Editing a Binder for a Tannase Surface, One Candidate at a Time

The surface covered here belongs to Tannase, from Pseudonocardiaceae; the sequence shown may be one domain of the protein. At its center is a β-strand whose backbone can pair with a strand from a binder. Around it lie helices carrying many greasy side chains, and loops that add some polar and charged ones. A good partner has to satisfy both the backbone and the greasy patches.

The structures and outcomes described here are all computed, and though they are likely, none has been verified by experiment.

Target sequence: MREYDRVIGTSDSNLSDFRRAGGKLITVVGTADQLIPPGGTLAYREQVERRMGGAARVNDFYRLFLAPGVQHCGGGAGAQPVGALRALVDWVEHGKAPATLAATTLDGSASRDLCPLPQRSRYTGHGDPALASSYRCTRF

Starting binder sequence: DEDGIEFQFFARPNPDRPNTEFLIYIPVDPDDEELEEAAEDFAASILEETGGSATIYLVPLPNSPKAILIIEIDDDDDDDD

Computed backbone of the complex, before any changes:
């Protein structure tokens, strides 16, 4: 009970007990040009990094993925990250951390691979911009 | 969403059966009319890969207007293993 209160409440950056229990956390945050992610989510991630030994150590159990400018994402018929729950289960069960998260629109018109902090998705300059294969995760 | 969070999922081994069971926690709006159907669809998707069974329940959060949807996955057997 207390473990999910700490994560969801963003009130306690000490996730050592959660990590020690084998917990894994995936958060997906939108990053549109007109919609800068709220400082609270990024500030919490930064506090966790400071508390728990830096971004690389935190990425061993907590990955924050950036969802750039997805026009049709959302709760209705819009696109969702495909297989995010499967990636989470595989991470907990087999220790295979997701390097990216696939995402598609509902109608299949666009696909992306979401990148975990501190990486960002960048168009390679080649290929169809609607397709995930046209992008790469790169460090900033 | 005020924090810009599109999705948040976290999971851990079930402390009572850490080799075969996990708990998946999903923060949700408890007033969402389609919550039960969405939860069943998520569980079915997971079980397609893992096999086994799932139990779904909803836990209110004392310090938040949200609740936690808990999906308890037993991926090693059904009741008849």
């Amino acid at each position: 009970m207390r473990e999910y209160d700490r994560v969801i409440g963003t009130s306690d950056s000490n996730l050592s007990d959660f990590r020690r229990a084998g917990g894994k956390l995936i958060t997906v945050v939108g990053t549109a040009d007109q919609l800068i992610p709220p400082g609270g989510t990024l500030a919490y991630r930064e506090q966790v990094e400071r508390r728990m030994g830096g971004a690389a150590r935190v990425n061993d159990f907590y990955r924050l993925f950036l969802a750039p400018g997805v026009q049709h994402c959302g709760g209705g018929a819009g696109a969702q990250p495909v297989g995010a729950l499967r990636a989470l289960v595989d991470w907990v069960e087999h220790g295979k951390a997701p390097a990216t998260l696939a995402a598609t629109t509902l109608d299949g018109s666009a696909s992306r691979d979401l990148c975990p902090l501190p990486q960002r998705s960048r168009y390679t300059g080649h290929g169809d911009p609607a397709l995930a294969s046209s992008y790469r995760c790169t460090r900033f | 969403d005020e924090d810009g969070i599109e999705f948040q999922f976290f999971a851990r081994p079930n402390p009572d059966r850490p080799n075969t069971e996990f708990l998946i926690y999903i923060p949700v709006d408890p007033d969402d009319e389609e919550l039960e159907e969405a939860a069943e669809d998520f569980a079915a998707s997971i079980l397609e890969e893992t096999g086994g069974s799932a139990t779904i329940y909803l836990v209110p959060l004392p310090n938040s207007p949200k609740a936690i949807l808990i999906i308890e996955i037993d991926d090693d057997d059904d009741d008849d293993d």

The starting binder lays its first strand along target residues Lys24 to Gly30, with backbone hydrogen bonds from Gly4, Glu6, Phe7, Phe9 and Ala11. Binder Phe10 points into a greasy pocket formed by target Tyr4, Val7, Ile8, Phe18 and Leu25. Phe42 and Ile46, on the binder's helix, rest against target Leu85. Each candidate below was built on the best design so far.

The first candidate combined Pro27→Trp, Phe42→Tyr and Asp75→Glu. Predicted binding was far weaker, and the starting design stayed in place. Pro27 had rested on target Ile8 and Phe42 on Leu85, while Asp75 sat near Glu93, a like charge that Glu would keep. The model could no longer place the binder with confidence, so there are no new contacts to read. The bulk of Trp may have been hard to fit, but the edits came together and none can be singled out.

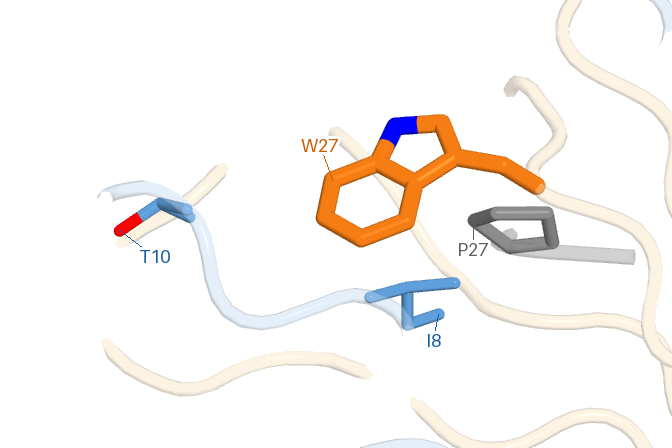
Pro27→Trp near target Ile8 and Thr10, with the old side chain in gray, the new one in orange and the target's residues in blue. Only one of the repeated predictions is pictured each time, with dashes for its possible hydrogen bonds; the discussion ignores those that don't recur across predictions.

The next candidate carried Ala11→Gly, Leu23→Arg and Thr55→Arg. It ranked better and became the best design so far, so all three edits were carried forward. Gly11 kept the backbone hydrogen bond with target Lys24 but gave up Ala11's contact with Leu88. Arg23 found target Met1, where Leu23 had touched nothing steadily, and residue 55 made no steady contact before or after. The binder also shifted, moving Phe22 onto Leu88 and away from Glu93. The contacts don't show which edit mattered.

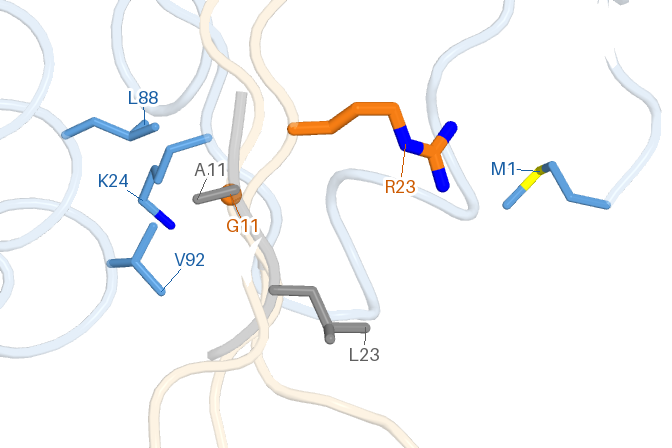
Ala11→Gly and Leu23→Arg, with target Met1, Lys24, Leu88 and Val92.

Another candidate brought together Phe10→Leu, Ile24→Ser and Ile46→Tyr. The modelled interaction got far weaker, and the best design so far was unchanged. Phe10 had filled the pocket at target Val7, Phe18 and Leu25, while Ile24 and Ile46 both leaned on Leu85. No reliable placement came out of the model. Polar Ser is probably a poor substitute for Ile against a greasy leucine, though the blame can't be divided among the three.

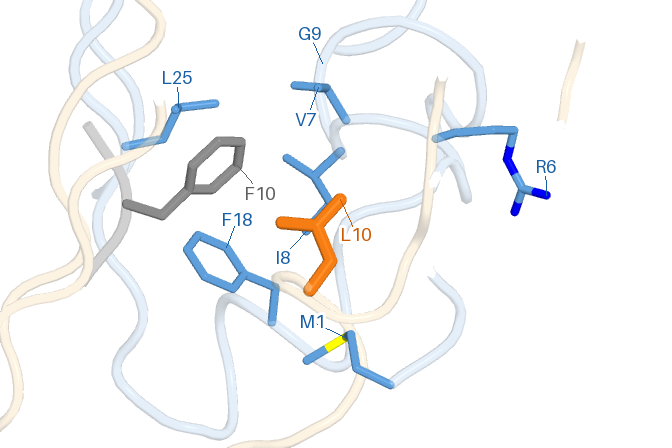
Phe10→Leu, the variant laid onto the earlier design's pose, with target Met1, Arg6, Val7, Ile8, Gly9, Phe18 and Leu25.

Asp1→Phe, Glu6→Ser and Gly11→Trp were tried together next. Predicted affinity decreased sharply, and the edits were dropped. Asp1 had no steady contact to lose. Glu6 had touched target Thr27 and hydrogen-bonded to Thr41, and Gly11 had paired through its backbone with Lys24. With the binder's position now uncertain, a cautious guess is that Trp, the largest side chain, was too big for a spot that Gly had filled.

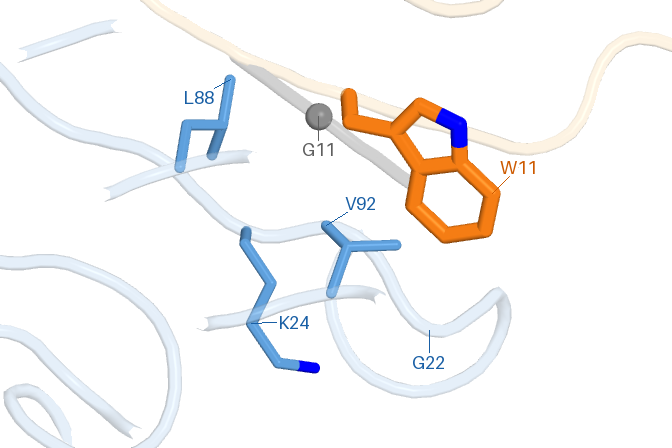
Gly11→Trp, with target Gly22, Lys24, Leu88 and Val92.

Then came Ile5→Phe, Gln8→Ile and Gly11→Gln. This candidate ranked far worse, leaving the best design so far as it was. Ile5 and Gly11 had both held backbone hydrogen bonds, with target Gly30 and Lys24, while Gln8 had only grazed Val7, Ile26 and Thr27. The model lost its confident pose here too. Added bulk along the paired strand may have interfered, but the result doesn't say at which position.

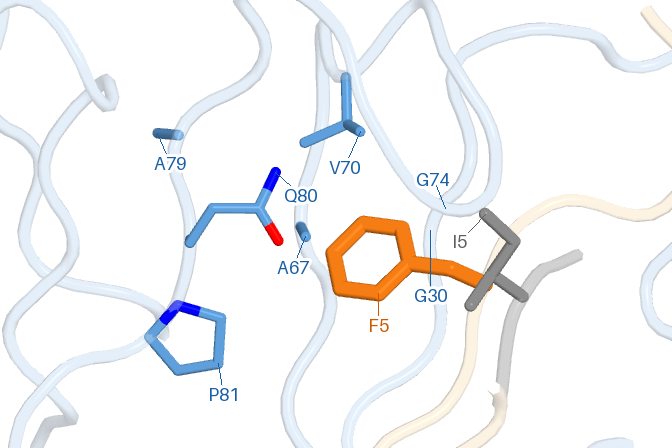
Ile5→Phe, with target Gly30, Ala67, Val70, Gly74, Ala79, Gln80 and Pro81.

The following candidate held Asp1→Asn, Glu6→Gln and Arg23→Asp. Predicted binding was about the same, so the edits were not kept. Gln6 traded Glu6's contacts with target Thr27 and Thr41 for one with Gly30. Asp23 formed a salt bridge with target Arg2, replacing Arg23's contact with Met1, and Asn1 brushed Gly40. The binder shifted, and Phe22 lost Leu88. Gains and losses probably offset each other, with the opposite charges of Asp23 and Arg2 on the credit side.

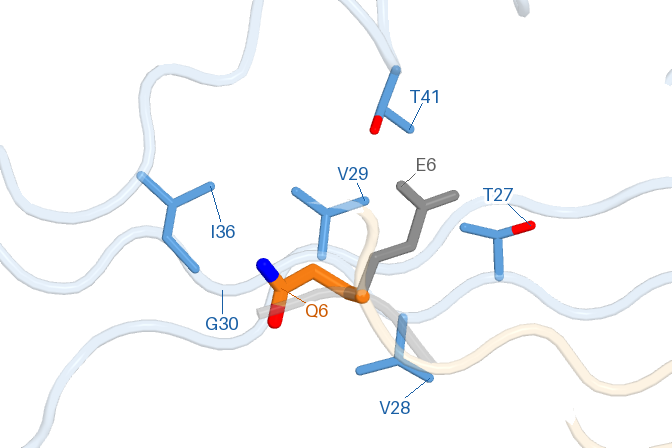
Glu6→Gln, with target Thr27, Val28, Val29, Gly30, Ile36 and Thr41.

Gly4→Ala, Phe7→Tyr and Phe10→Asp made up the next candidate. It was predicted to weaken binding by a wide margin, and nothing was carried forward. Gly4 had lightly touched target Val29, Gly30 and Pro38. Phe7 had paired with Val28 and covered Pro81, and Phe10 had sat among Val7, Phe18 and Leu25. No trustworthy pose remained. A charged Asp in that greasy pocket is a likely cause, though not an isolated one.

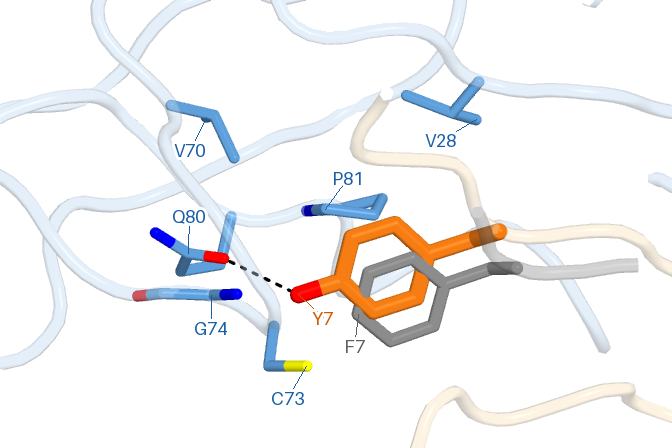
Phe7→Tyr, with target Val28, Val70, Cys73, Gly74, Gln80 and Pro81.

Phe9→Ile, Thr20→Lys and Phe22→Tyr followed. The modelled interaction was essentially unchanged, and the best design so far stood. Ile9 kept the backbone hydrogen bond with target Ile26 and lay against Ala84, Leu85 and Leu88. Lys20 gave up Thr20's hydrogen bond to Glu93 but stayed in contact with it. Tyr22 held on to Leu88, Val89 and Val92 and added a hydrogen bond to Glu93. Tyr probably fits here because it pairs a greasy ring with a polar group.

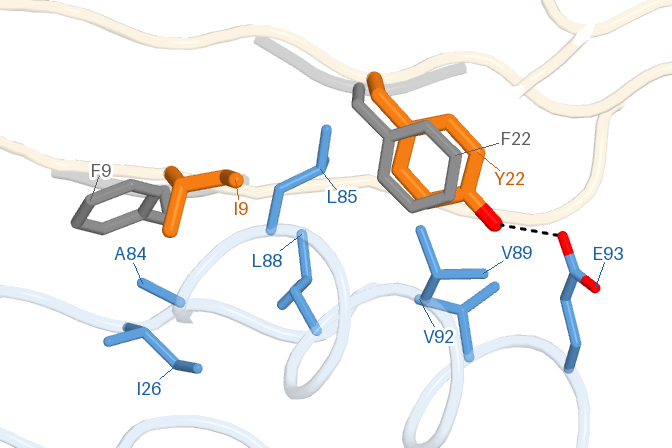
Phe9→Ile and Phe22→Tyr, with target Ile26, Ala84, Leu85, Leu88, Val89, Val92 and Glu93.

The next candidate had a single edit, Ser53→His, in a binder loop. Predicted binding was far stronger, and His53 was carried forward in the new best design so far. Neither Ser53 nor His53 made a steady contact with the target. The binder's pose shifted, but the contacts don't explain a gain of this size.

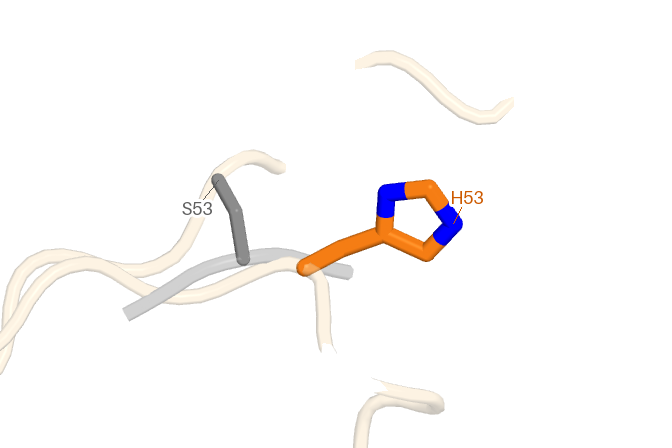
Ser53→His, the old binder laid onto the new pose, with no target residue close enough to be drawn.

Phe9→Leu was then tried alone. The candidate ranked worse, so Phe9 stayed. Leu9 kept its backbone hydrogen bond with target Ile26 and its contact with Ala84, but lost Leu85. The pose moved as well, and binder Gly4 no longer paired with target Gly30. Leu is smaller than Phe and may cover the greasy patch less well; the earlier Ile9, which did reach Leu85, had come with other edits and no predicted loss.

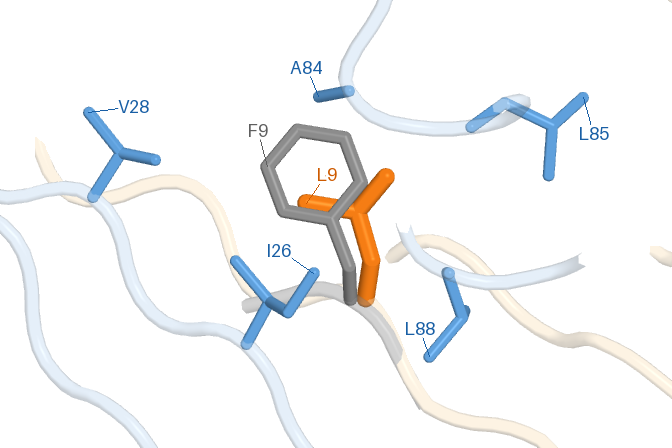
Phe9→Leu, with target Ile26, Val28, Ala84, Leu85 and Leu88.

Gln8→Ile, Phe10→Ile and Glu49→Gln came next as a set. Predicted affinity increased, and all three edits joined the best design so far. Binder Ile8 settled against target Tyr4, Ile8 and Thr27, where Gln8 had made only light contact. Ile10 kept Phe18 and Leu25 but let go of Thr10. The side chain of Gln49 hydrogen-bonded to the backbone of Val82. Greasy Ile8 probably suits its greasy neighbors better than polar Gln, but the gain belongs to the set.

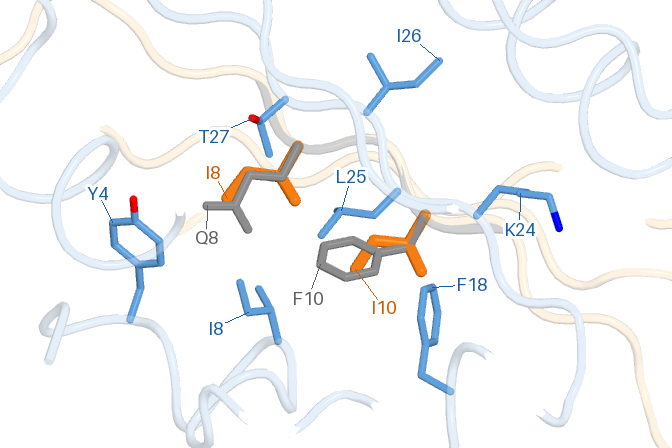
Phe10→Ile and Gln8→Ile, with target Tyr4, Ile8, Phe18, Lys24, Leu25, Ile26 and Thr27.

Phe9→Leu returned in the next candidate, alongside Gly11→Ala and Thr50→Leu. Predicted binding was far weaker, and the edits were dropped. Phe9 had covered target Ile26, Pro81 and Ala84, Gly11 had paired with Lys24, and Thr50 had only skimmed Leu85. The model gave no dependable placement. The smaller Leu9 probably contributed, since it had already done harm alone, but the other two edits can't be cleared.

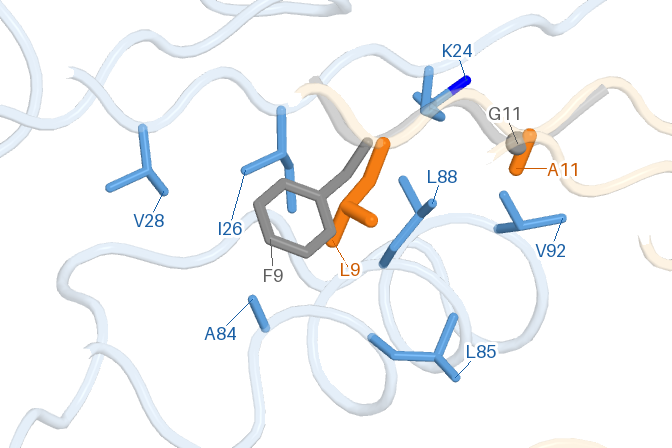
Phe9→Leu and Gly11→Ala, with target Lys24, Ile26, Val28, Ala84, Leu85, Leu88 and Val92.

Gln49→Leu, Lys66→Arg and Ile73→Phe were combined next. The candidate ranked far worse, and Gln49, Lys66 and Ile73 all stayed. Leu49 touched target Val82 but lost the hydrogen bond to its backbone, which a greasy side chain can't make; that may be part of the cost. Arg66 grazed Glu3 much as Lys66 had. Phe73 moved from Leu85 to Val89, and elsewhere the pairing of binder Gly4 with target Gly30 was lost.

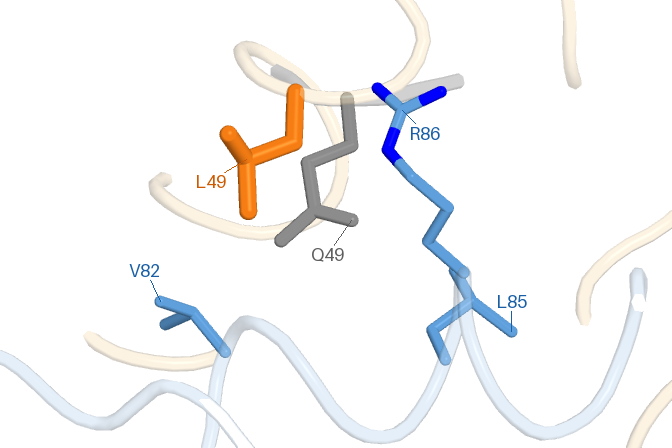
Gln49→Leu, with target Val82, Leu85 and Arg86.

Phe7→Tyr was now tested on its own. It ranked level with the best design so far, which kept Phe7. Tyr7 preserved the backbone hydrogen bond with target Val28 and the contacts with Val28 and Pro81. The two side chains are both aromatic and close in size, which probably explains the even result.

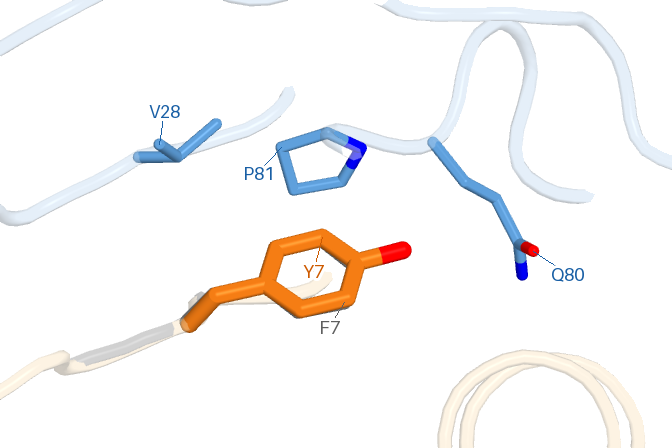
Phe7→Tyr, with target Val28, Gln80 and Pro81.

Another set joined Ile10→Leu, Gly11→Gln and Phe42→Tyr. It was predicted to weaken binding greatly, and none of it was kept. Ile10 had faced target Phe18 and Leu25, Gly11 had paired with Lys24, and Phe42 had covered Gln80 and Pro81. The binder again had no confident position. Gln11's extra bulk may have hurt, but the three changes can't be separated.

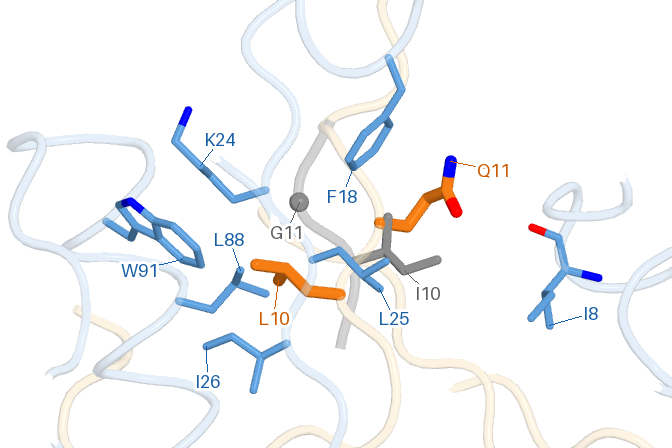
Gly11→Gln and Ile10→Leu, the variant laid onto the earlier design's pose, with target Ile8, Phe18, Lys24, Leu25, Ile26, Leu88 and Trp91.

Gly11→Ala, Leu61→Met and Ser64→Thr formed the next candidate. Predicted affinity barely moved, and the best design so far was retained. Ala11 kept the backbone hydrogen bond with target Lys24 and gained Leu88. Met61 lost Leu61's contacts with Glu3 and Tyr4, and Thr64 lost a faint one with Glu3. Ala's small greasy side chain probably suits Leu88, which may have balanced the losses.

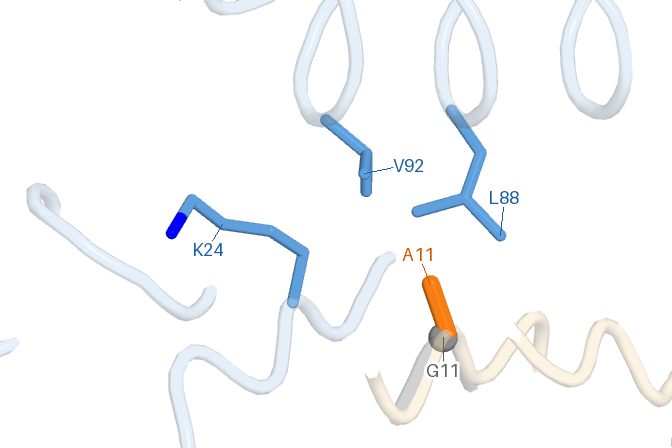
Gly11→Ala, with target Lys24, Leu88 and Val92.

Pro27→Gly, Ile68→Thr and Ile73→Glu were the next edits. The candidate ranked worse and was set aside. Gly27 lost target Tyr4, Thr68 exchanged firm contacts with Tyr4 and Val7 for faint ones with Ile8, Thr10 and Tyr44, and Glu73 left Leu85 altogether. The pose shifted, and Gly4 lost its pairing with Gly30, although Thr20 gained hydrogen bonds to Glu93. Replacing greasy side chains with smaller or polar ones probably cost more than that returned.

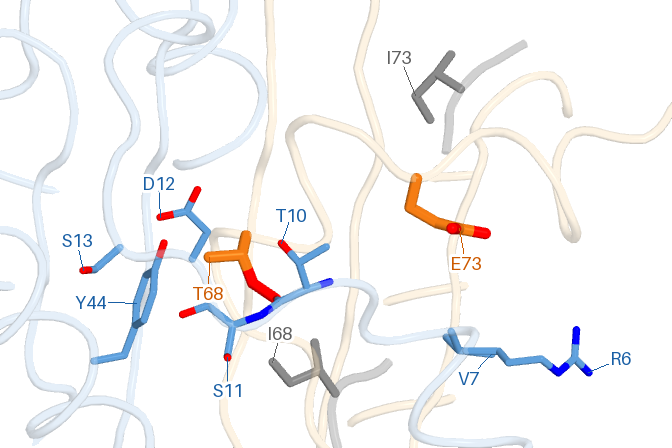
Ile68→Thr and Ile73→Glu, the old binder laid onto the new pose, with target Arg6, Val7, Thr10, Ser11, Asp12, Ser13 and Tyr44.

Gly11→Asp, Phe42→Gln and Ile46→Asp were then introduced together. The modelled interaction became far weaker, and all three were rejected. Gly11 had paired with target Lys24, Phe42 had rested on Gln80 and Pro81, and Ile46 on Leu85. The model found no pose it could trust. Putting polar or charged groups where Phe and Ile had met greasy residues is a plausible reason, with no single edit to blame.

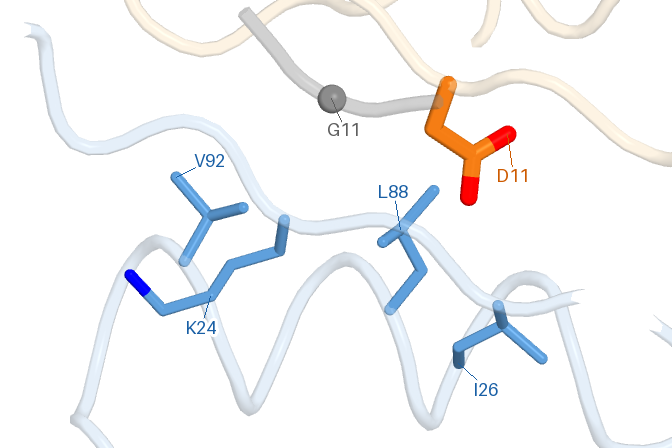
Gly11→Asp, the variant laid onto the earlier design's pose, with target Lys24, Ile26, Leu88 and Val92.

Leu61→Met was also tried by itself. Predicted binding was about the same, and Leu61 remained. Met61 only brushed target Glu3 and Arg6, whereas Leu61 had rested on Glu3 and Tyr4. Binder Tyr25 also lost Ile8, and Pro27 lost Tyr4. Leu and Met are both greasy and similar in size, which may be why so little changed.

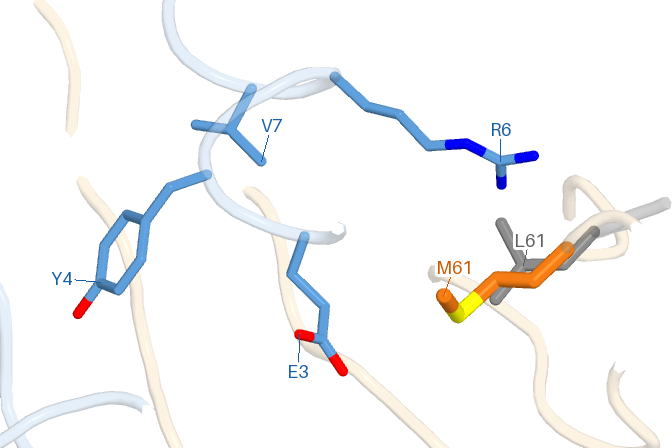
Leu61→Met, with target Glu3, Tyr4, Arg6 and Val7.

That was the last candidate. The overall best is the design carrying Gln8→Ile, Phe10→Ile, Ala11→Gly, Leu23→Arg, Glu49→Gln, Ser53→His and Thr55→Arg, and its predicted binding is far stronger than that of the starting design.

Final binder sequence: DEDGIEFIFIGRPNPDRPNTEFRIYIPVDPDDEELEEAAEDFAASILEQTGGHARIYLVPLPNSPKAILIIEIDDDDDDDD

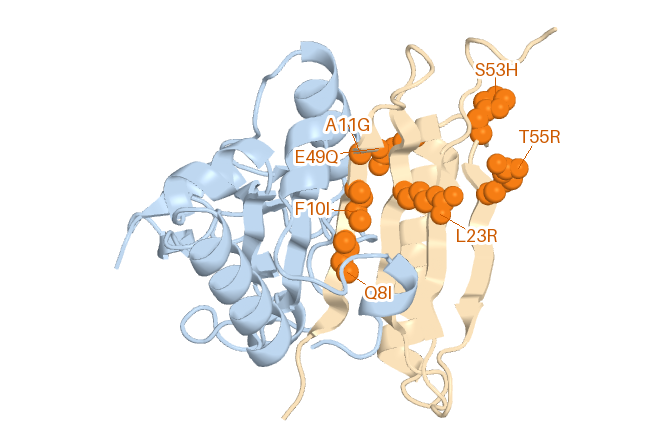
The whole final complex, with the target in pale blue, the binder in pale orange and the side chains that differ from the start as orange spheres.

What the predictions favor, first of all, is a binder strand that stays paired with target residues Lys24 to Gly30. On that strand, position 9 wants a large greasy side chain: Phe is the safe choice, and Leu was worse even alone. Position 7 accepts Phe or Tyr equally. Position 8 appears to favor Ile, and position 10 did well with Phe or Ile, while Leu and Asp there appeared only in sets that failed. Position 11 is best kept small. Gly served well and Ala could match it, whereas Trp, Gln and Asp all came in sets that ranked far worse.

Around the strand, greasy side chains at positions 42, 46, 68 and 73 meet target residues such as Tyr4, Val7, Pro81 and Leu85. Polar or charged replacements there came only in losing sets, so they are best avoided, though none was tested alone. Position 22 wants an aromatic ring, and Tyr can also reach Glu93. At position 49, Gln offers a hydrogen bond to the backbone of Val82 that Leu can't. Position 61 tolerates Leu or Met. Finally, His53 brought a large predicted gain without touching the target, a reminder that the residues in contact are not the whole story.